# Shaping a minibinder against a DUF3833 protein

The starting design is an 86-residue minibinder with an N-terminal loop followed by four helices. The loop lies across the strands of the target, a DUF3833 domain-containing protein from Pseudomonadota, while the first three helices gather around neighbouring loops and strands. All structures and binding outcomes here are computed predictions, and none comes from an experiment.

Target sequence: MKLNQFKNTEPKFYLEEYFAGKCTAWGVLETFGGSITKQFVVEISGKLDGKELILEEEFKYKDGGVDHRKWYIIKKGEDRYDGSAEGVIGKASGSVCGQAFHWCYKFRLKVGNRHITVKFNDWMFLQTDNVLINRATISKFGIVVGRLWVFYKKH

Starting binder sequence: MAFFAFLFASSDYKDFAKFFASQNLARLAAYFFSLSADDFDDDDFDLFLLILEIVESSSGSDDDDNKDYVNKFRSLANYFKRRRKR

Binder M1 nestles among target L55, W71, I73, W103 and M124. In helix 1, binder F16, F19 and F20 cover a hydrophobic patch that includes target F32, I143 and V145. Helices 2 and 3 surround target F141, and binder D43 and D44 form salt bridges with target R108 and K140, respectively.

Each candidate makes substitutions in the parent, the best binder design so far. They carry forward only if the candidate becomes the new parent.

## 1. F4P and F16L

Benchmarked against the starting design, the F4P and F16L candidate ranks higher for predicted binding and becomes the parent. Loop position 4 trades target F59 for K38, F40 and Y61, and proline may help by restraining the backbone. In helix 1, the smaller leucine keeps target F32 and V145 but releases V111 and I116. Either substitution could supply the gain.

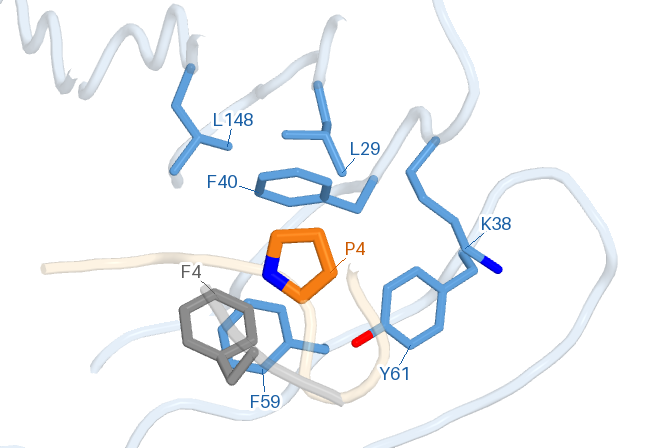
F4P near target K38, F40, F59 and Y61, with the old binder laid onto the new pose, the old side chain gray, the new one orange and target residues blue. These views use one predicted model apiece and draw its polar contacts as dashes; the description keeps to bonds found in a majority of the models.

## 2. D15M, F32Y and I51Y

D15M with F32Y and I51Y is worth a look, because it is predicted to impair binding severely. In the parent, D15 touches target F32, while binder F32 and I51 meet target F141. Adding hydroxyls and bulk around that ring may disrupt packing, but the candidate cannot be placed reliably, so its contacts offer no explanation.

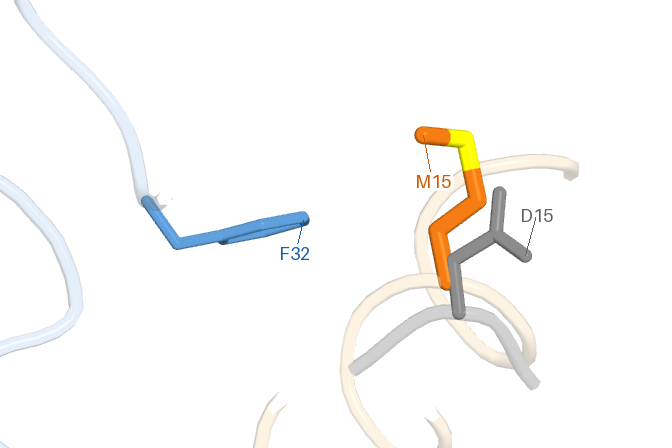
D15M beside target F32.

## 3. A5G and K85R

A5G and K85R seem not to matter for predicted binding, so the parent stays. Glycine keeps the loop's backbone hydrogen bond to target Y61 and adds one to D67, suggesting that alanine's methyl is dispensable. Position 85, in helix 4, has no lasting target contact with either side chain.

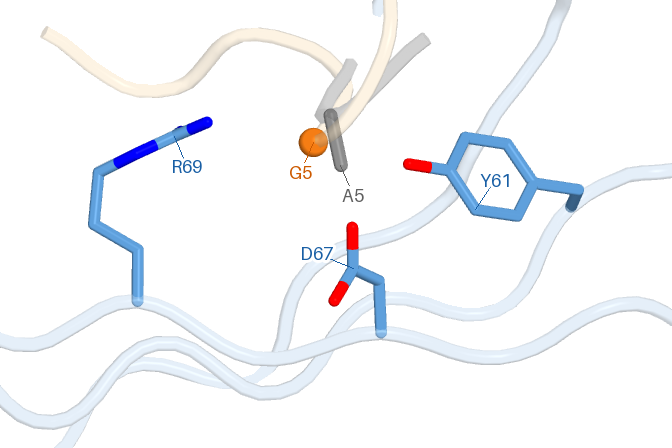
A5G near target Y61, D67 and R69.

## 4. D43S and L47W

For D43S and L47W, the binding outlook is likely negative in the model. In helix 3, tryptophan keeps target F141, reaches R114 and I116, and hydrogen-bonds to the H115 backbone. Serine, however, gives up the salt bridge to target R108. The lost charge or the added bulk may outweigh the new contacts.

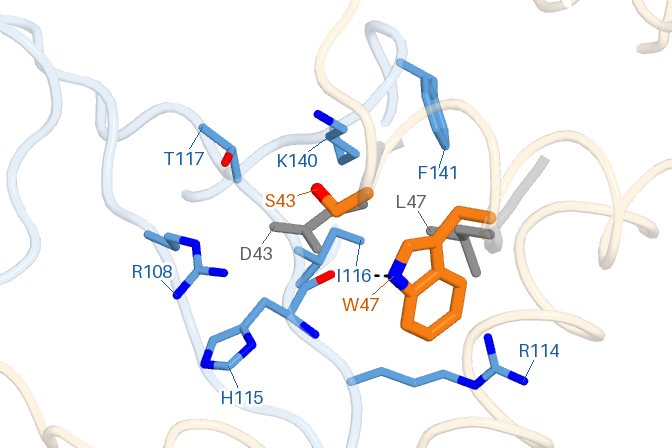
L47W and D43S near target R108, R114, H115, I116 and F141.

## 5. P4F, F6Q and D46Y

Against the parent, the P4F, F6Q and D46Y candidate ranks about equally for predicted binding and is set aside. The restored F4 lies against target L29, F40, Y61 and L148. Q6 preserves contact with target K110, and Y46 leans more fully on target R114. Position 4 appears to accommodate either ring, although opposing effects could be cancelling.

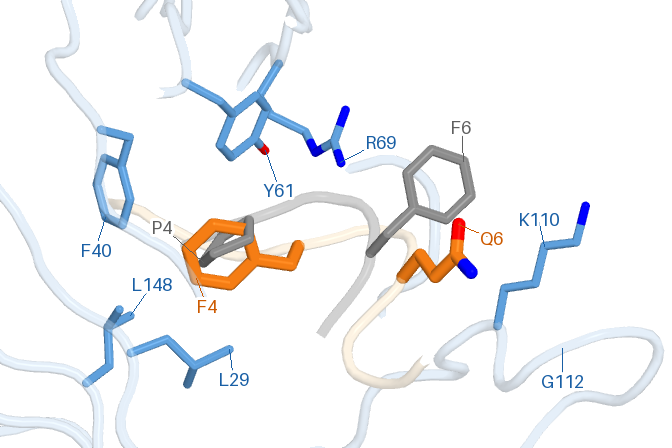
P4F and F6Q near target L29, F40, Y61, K110 and L148.

## 6. F19W and F20M

F19W with F20M deserves a look, because it leaves predicted binding about where it is. Tryptophan adds target V144 to the contacts at position 19, while methionine keeps target K140, F141 and I143 but loses V145. This face of helix 1 seems to tolerate other large hydrophobic side chains. The parent is unchanged.

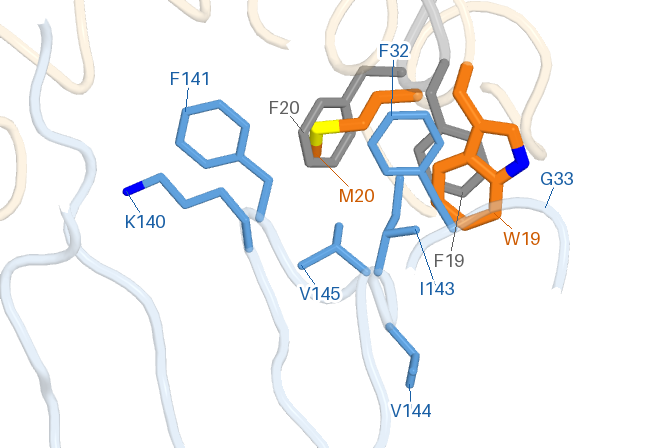
F19W and F20M near target F32, K140, F141, I143, V144 and V145.

## 7. A5V and D44R

A5V and D44R seem to hurt predicted binding badly. Valine retains alanine's contacts with target Y61 and D67. Arginine replaces the salt bridge to target K140 with a positive charge close to K106 and K140, and binder D43 also loses its bridge to target R108. Repulsion is the likelier cause, though the two substitutions are not tested separately.

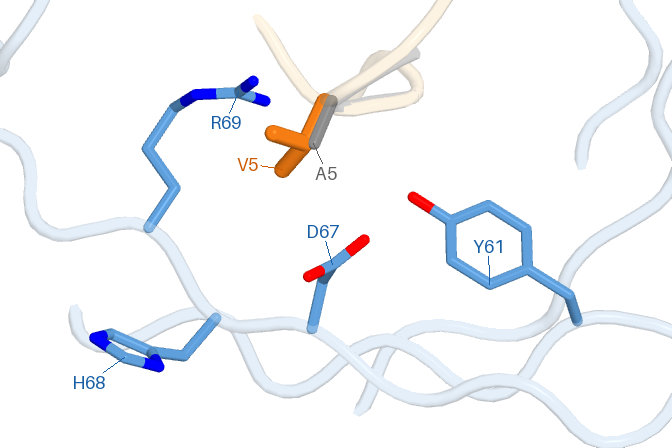
A5V near target Y61, D67, H68 and R69.

## 8. F19Y and F73L

The computed binding outlook for F19Y and F73L is likely positive, and both enter the parent. Tyrosine stays against target F32 and I143 and exchanges V145 packing for a hydrogen bond to the V144 backbone. Position 73, in helix 4, makes no persistent target contact before or after. The new hydroxyl may help, but so might an indirect effect of leucine.

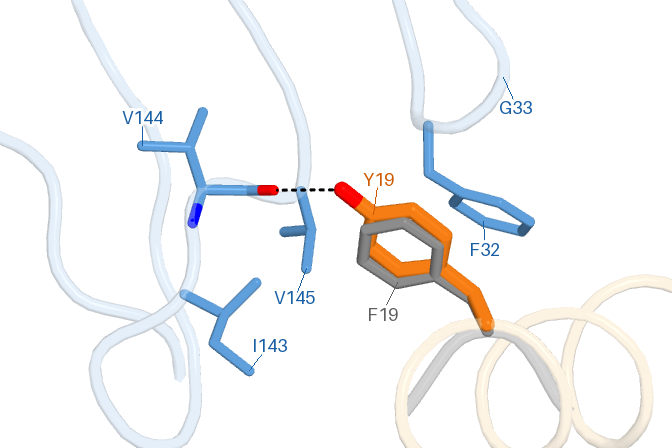
F19Y near target F32, I143, V144 and V145.

## 9. P4A, F20R and R27G

Compared with the parent, the P4A, F20R and R27G candidate ranks far lower for predicted binding. No dependable bound arrangement emerges, so any explanation is tentative. Alanine removes the ring that meets target F40 and Y61, and arginine puts positive charge at a position facing target K140 and its hydrophobic neighbours. Binder R27 only grazes the target, but glycine there could weaken helix 2.

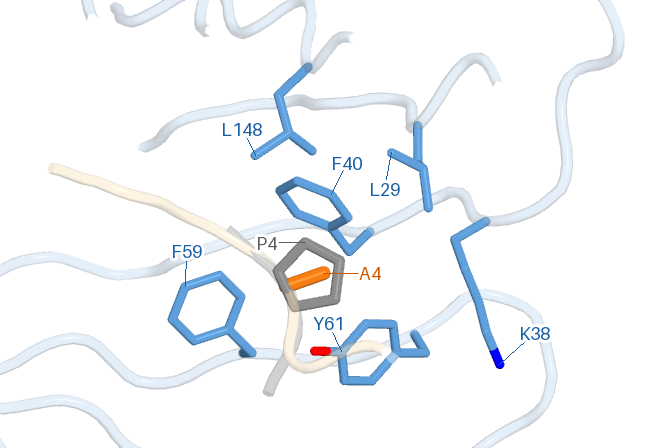
P4A near target K38, F40 and Y61.

## 10. A5G and F20M

A5G with F20M merits attention, because it improves predicted binding, giving a new parent. Glycine now only brushes target Y61, while methionine keeps target K140, F141 and I143. Elsewhere, binder A2, F40 and D43 gain packing against target Y152, F141 and R114, respectively, and binder Y19 loses its hydrogen bond. Both substitutions appear in earlier neutral candidates, so their value probably depends on the surrounding sequence.

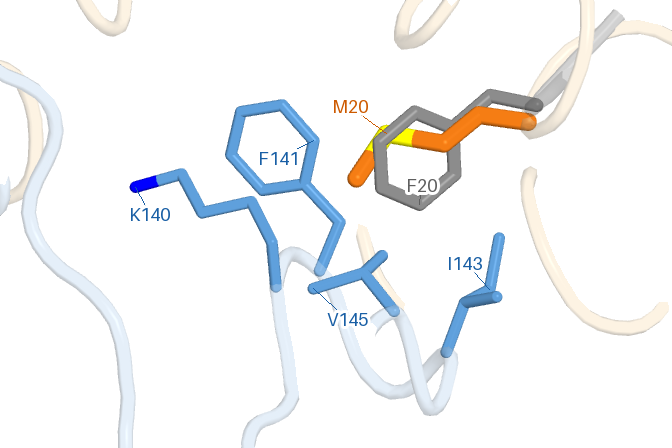
F20M near target K140, F141, I143 and V145.

## 11. L28F and Y31M

L28F and Y31M appear to weaken modelled binding. In helix 2, position 28 loses its light touch on target F141 and I143 despite growing larger. M31 keeps target F141 and shifts from G142 to I143, while binder F32 loses contact with target F141. The pair may disturb the enclosure around that ring.

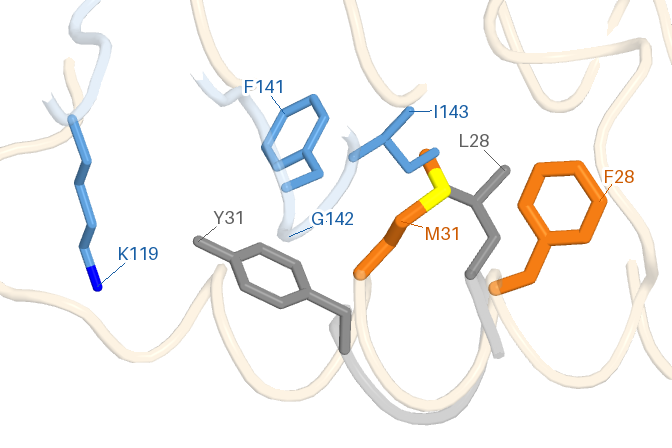
Y31M and L28F near target F141, G142 and I143.

## 12. Y19H and D46S

For Y19H and D46S, the predicted effect on binding is likely negative. Histidine keeps target F32 and restores the hydrogen bond to the V144 backbone, so that bond does not guarantee a gain. Serine removes the salt bridge that D46 makes with target R114 in this parent, a plausible cost.

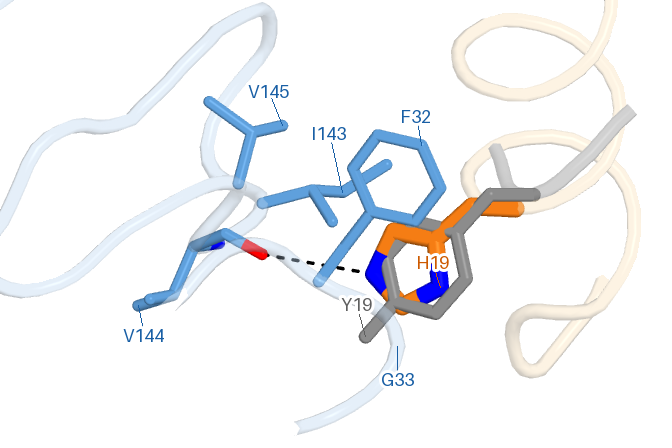
Y19H near target F32 and V144.

## 13. F3I and F48I

Set against the parent, the F3I and F48I candidate ranks lower for predicted binding. In the loop, isoleucine retains target R69, Y105, F107 and F120 but no longer reaches L148, and binder A2 loses its hold on target Y152. In helix 3, I48 still meets target F141. A flat ring probably fills one or both sites better than a branched chain.

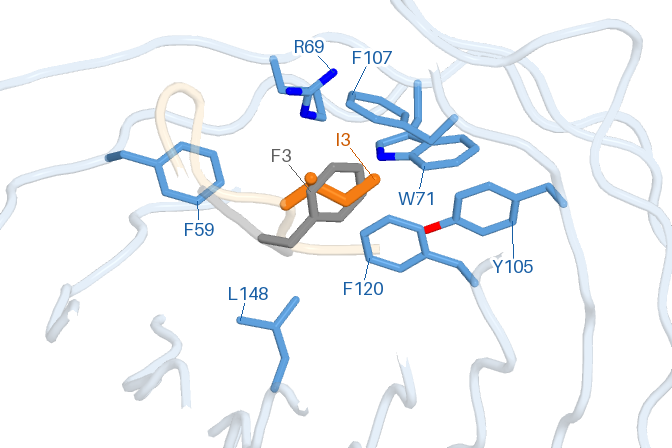
F3I near target R69, Y105, F107, F120 and L148.

## 14. F6G, S10E and D12E

F6G with S10E and D12E is worth examining, because it improves computed binding, and all three carry forward. Glycine gives up target K110, E10 settles against target G112, and position 12 remains peripheral. Binder P4, L7 and F8 gain contacts with target L29, I138 and V145, respectively. A more flexible loop may seat its neighbours better, though the glutamates could also contribute.

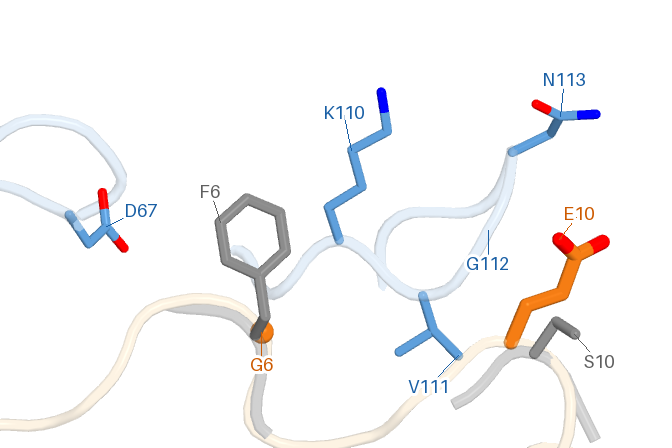
F6G and S10E near target K110, V111, G112 and N113.

## 15. Y13D and Y31K

Y13D and Y31K seem to hurt predicted binding. In helix 1, aspartate forms a salt bridge with target R114 but loses V111. In helix 2, lysine still touches target F141 and G142. The new charge pair apparently fails to make up for the aromatic surface removed.

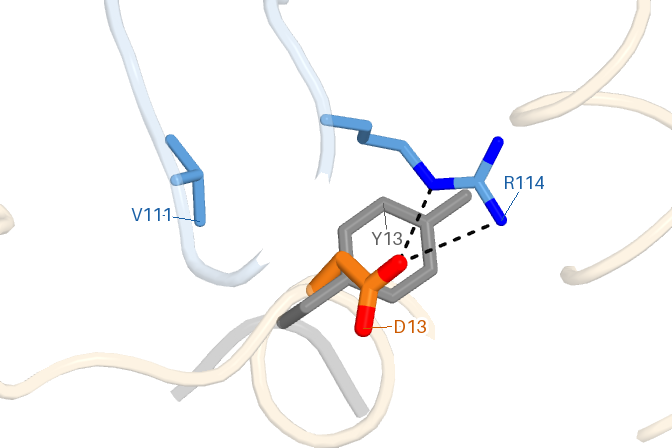
Y13D near target V111 and R114.

## 16. F8I and F32I

The modelled binding outlook for F8I and F32I is likely positive, and both are kept. In the loop, I8 retains target L109 and gains V111 while releasing T31, F32 and V145. Binder I32 maintains contact with target F141, and binder P4 gains target L148. Compact side chains may fit more easily, but the contacts do not clearly explain the gain.

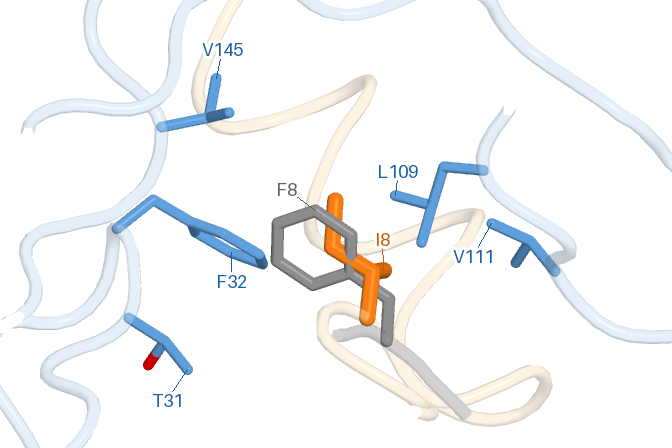
F8I near target T31, F32, L109, V111 and V145.

## The resulting design

Candidate 16 is the best overall, ranking far above the start for predicted binding, with a confidently modelled interface. It carries F4P, A5G, F6G, F8I, S10E, D12E, F16L, F19Y, F20M, F32I and F73L.

Final binder sequence: MAFPGGLIAESEYKDLAKYMASQNLARLAAYIFSLSADDFDDDDFDLFLLILEIVESSSGSDDDDNKDYVNKLRSLANYFKRRRKR

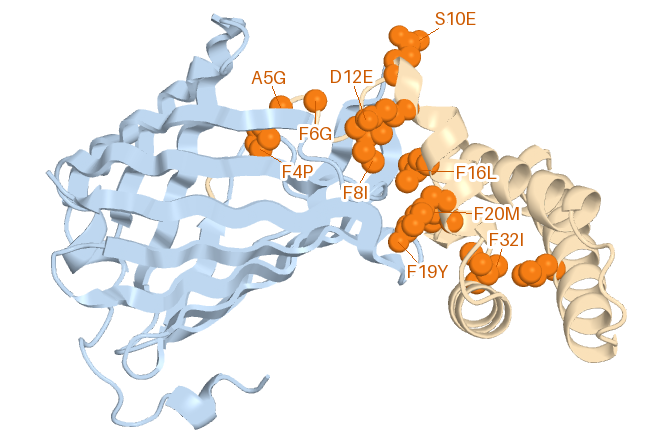
The final complex, with the target pale blue, the binder pale orange and side chains that differ from the start as orange spheres.

## What this target wants

The predictions favor a hydrophobic binder loop along the target's strands: methionine at 1, an aromatic ring at 3, proline or phenylalanine at 4, and aliphatic side chains at 7 and 8, linked by glycines at 5 and 6. In helix 1, they favor L16, Y19 and M20 over the patch around target F32, I143 and V145, with binder Y13 against target V111 and R114.

Target F141 is best enclosed by largely nonpolar side chains, here binder Y31, I32, F40, L47, F48 and I51. Acidic residues at binder positions 43, 44 and 46 suit the nearby target R108, K140 and R114.

Because substitutions arrive in groups, these preferences remain inferences. The predictions argue most strongly against positive charge at binder 20 or 44 and against the combination that puts tyrosines at 32 and 51. They also discourage removing the acids at 43 and 46, or trading the rings at 3, 13 and 31 for smaller or charged side chains.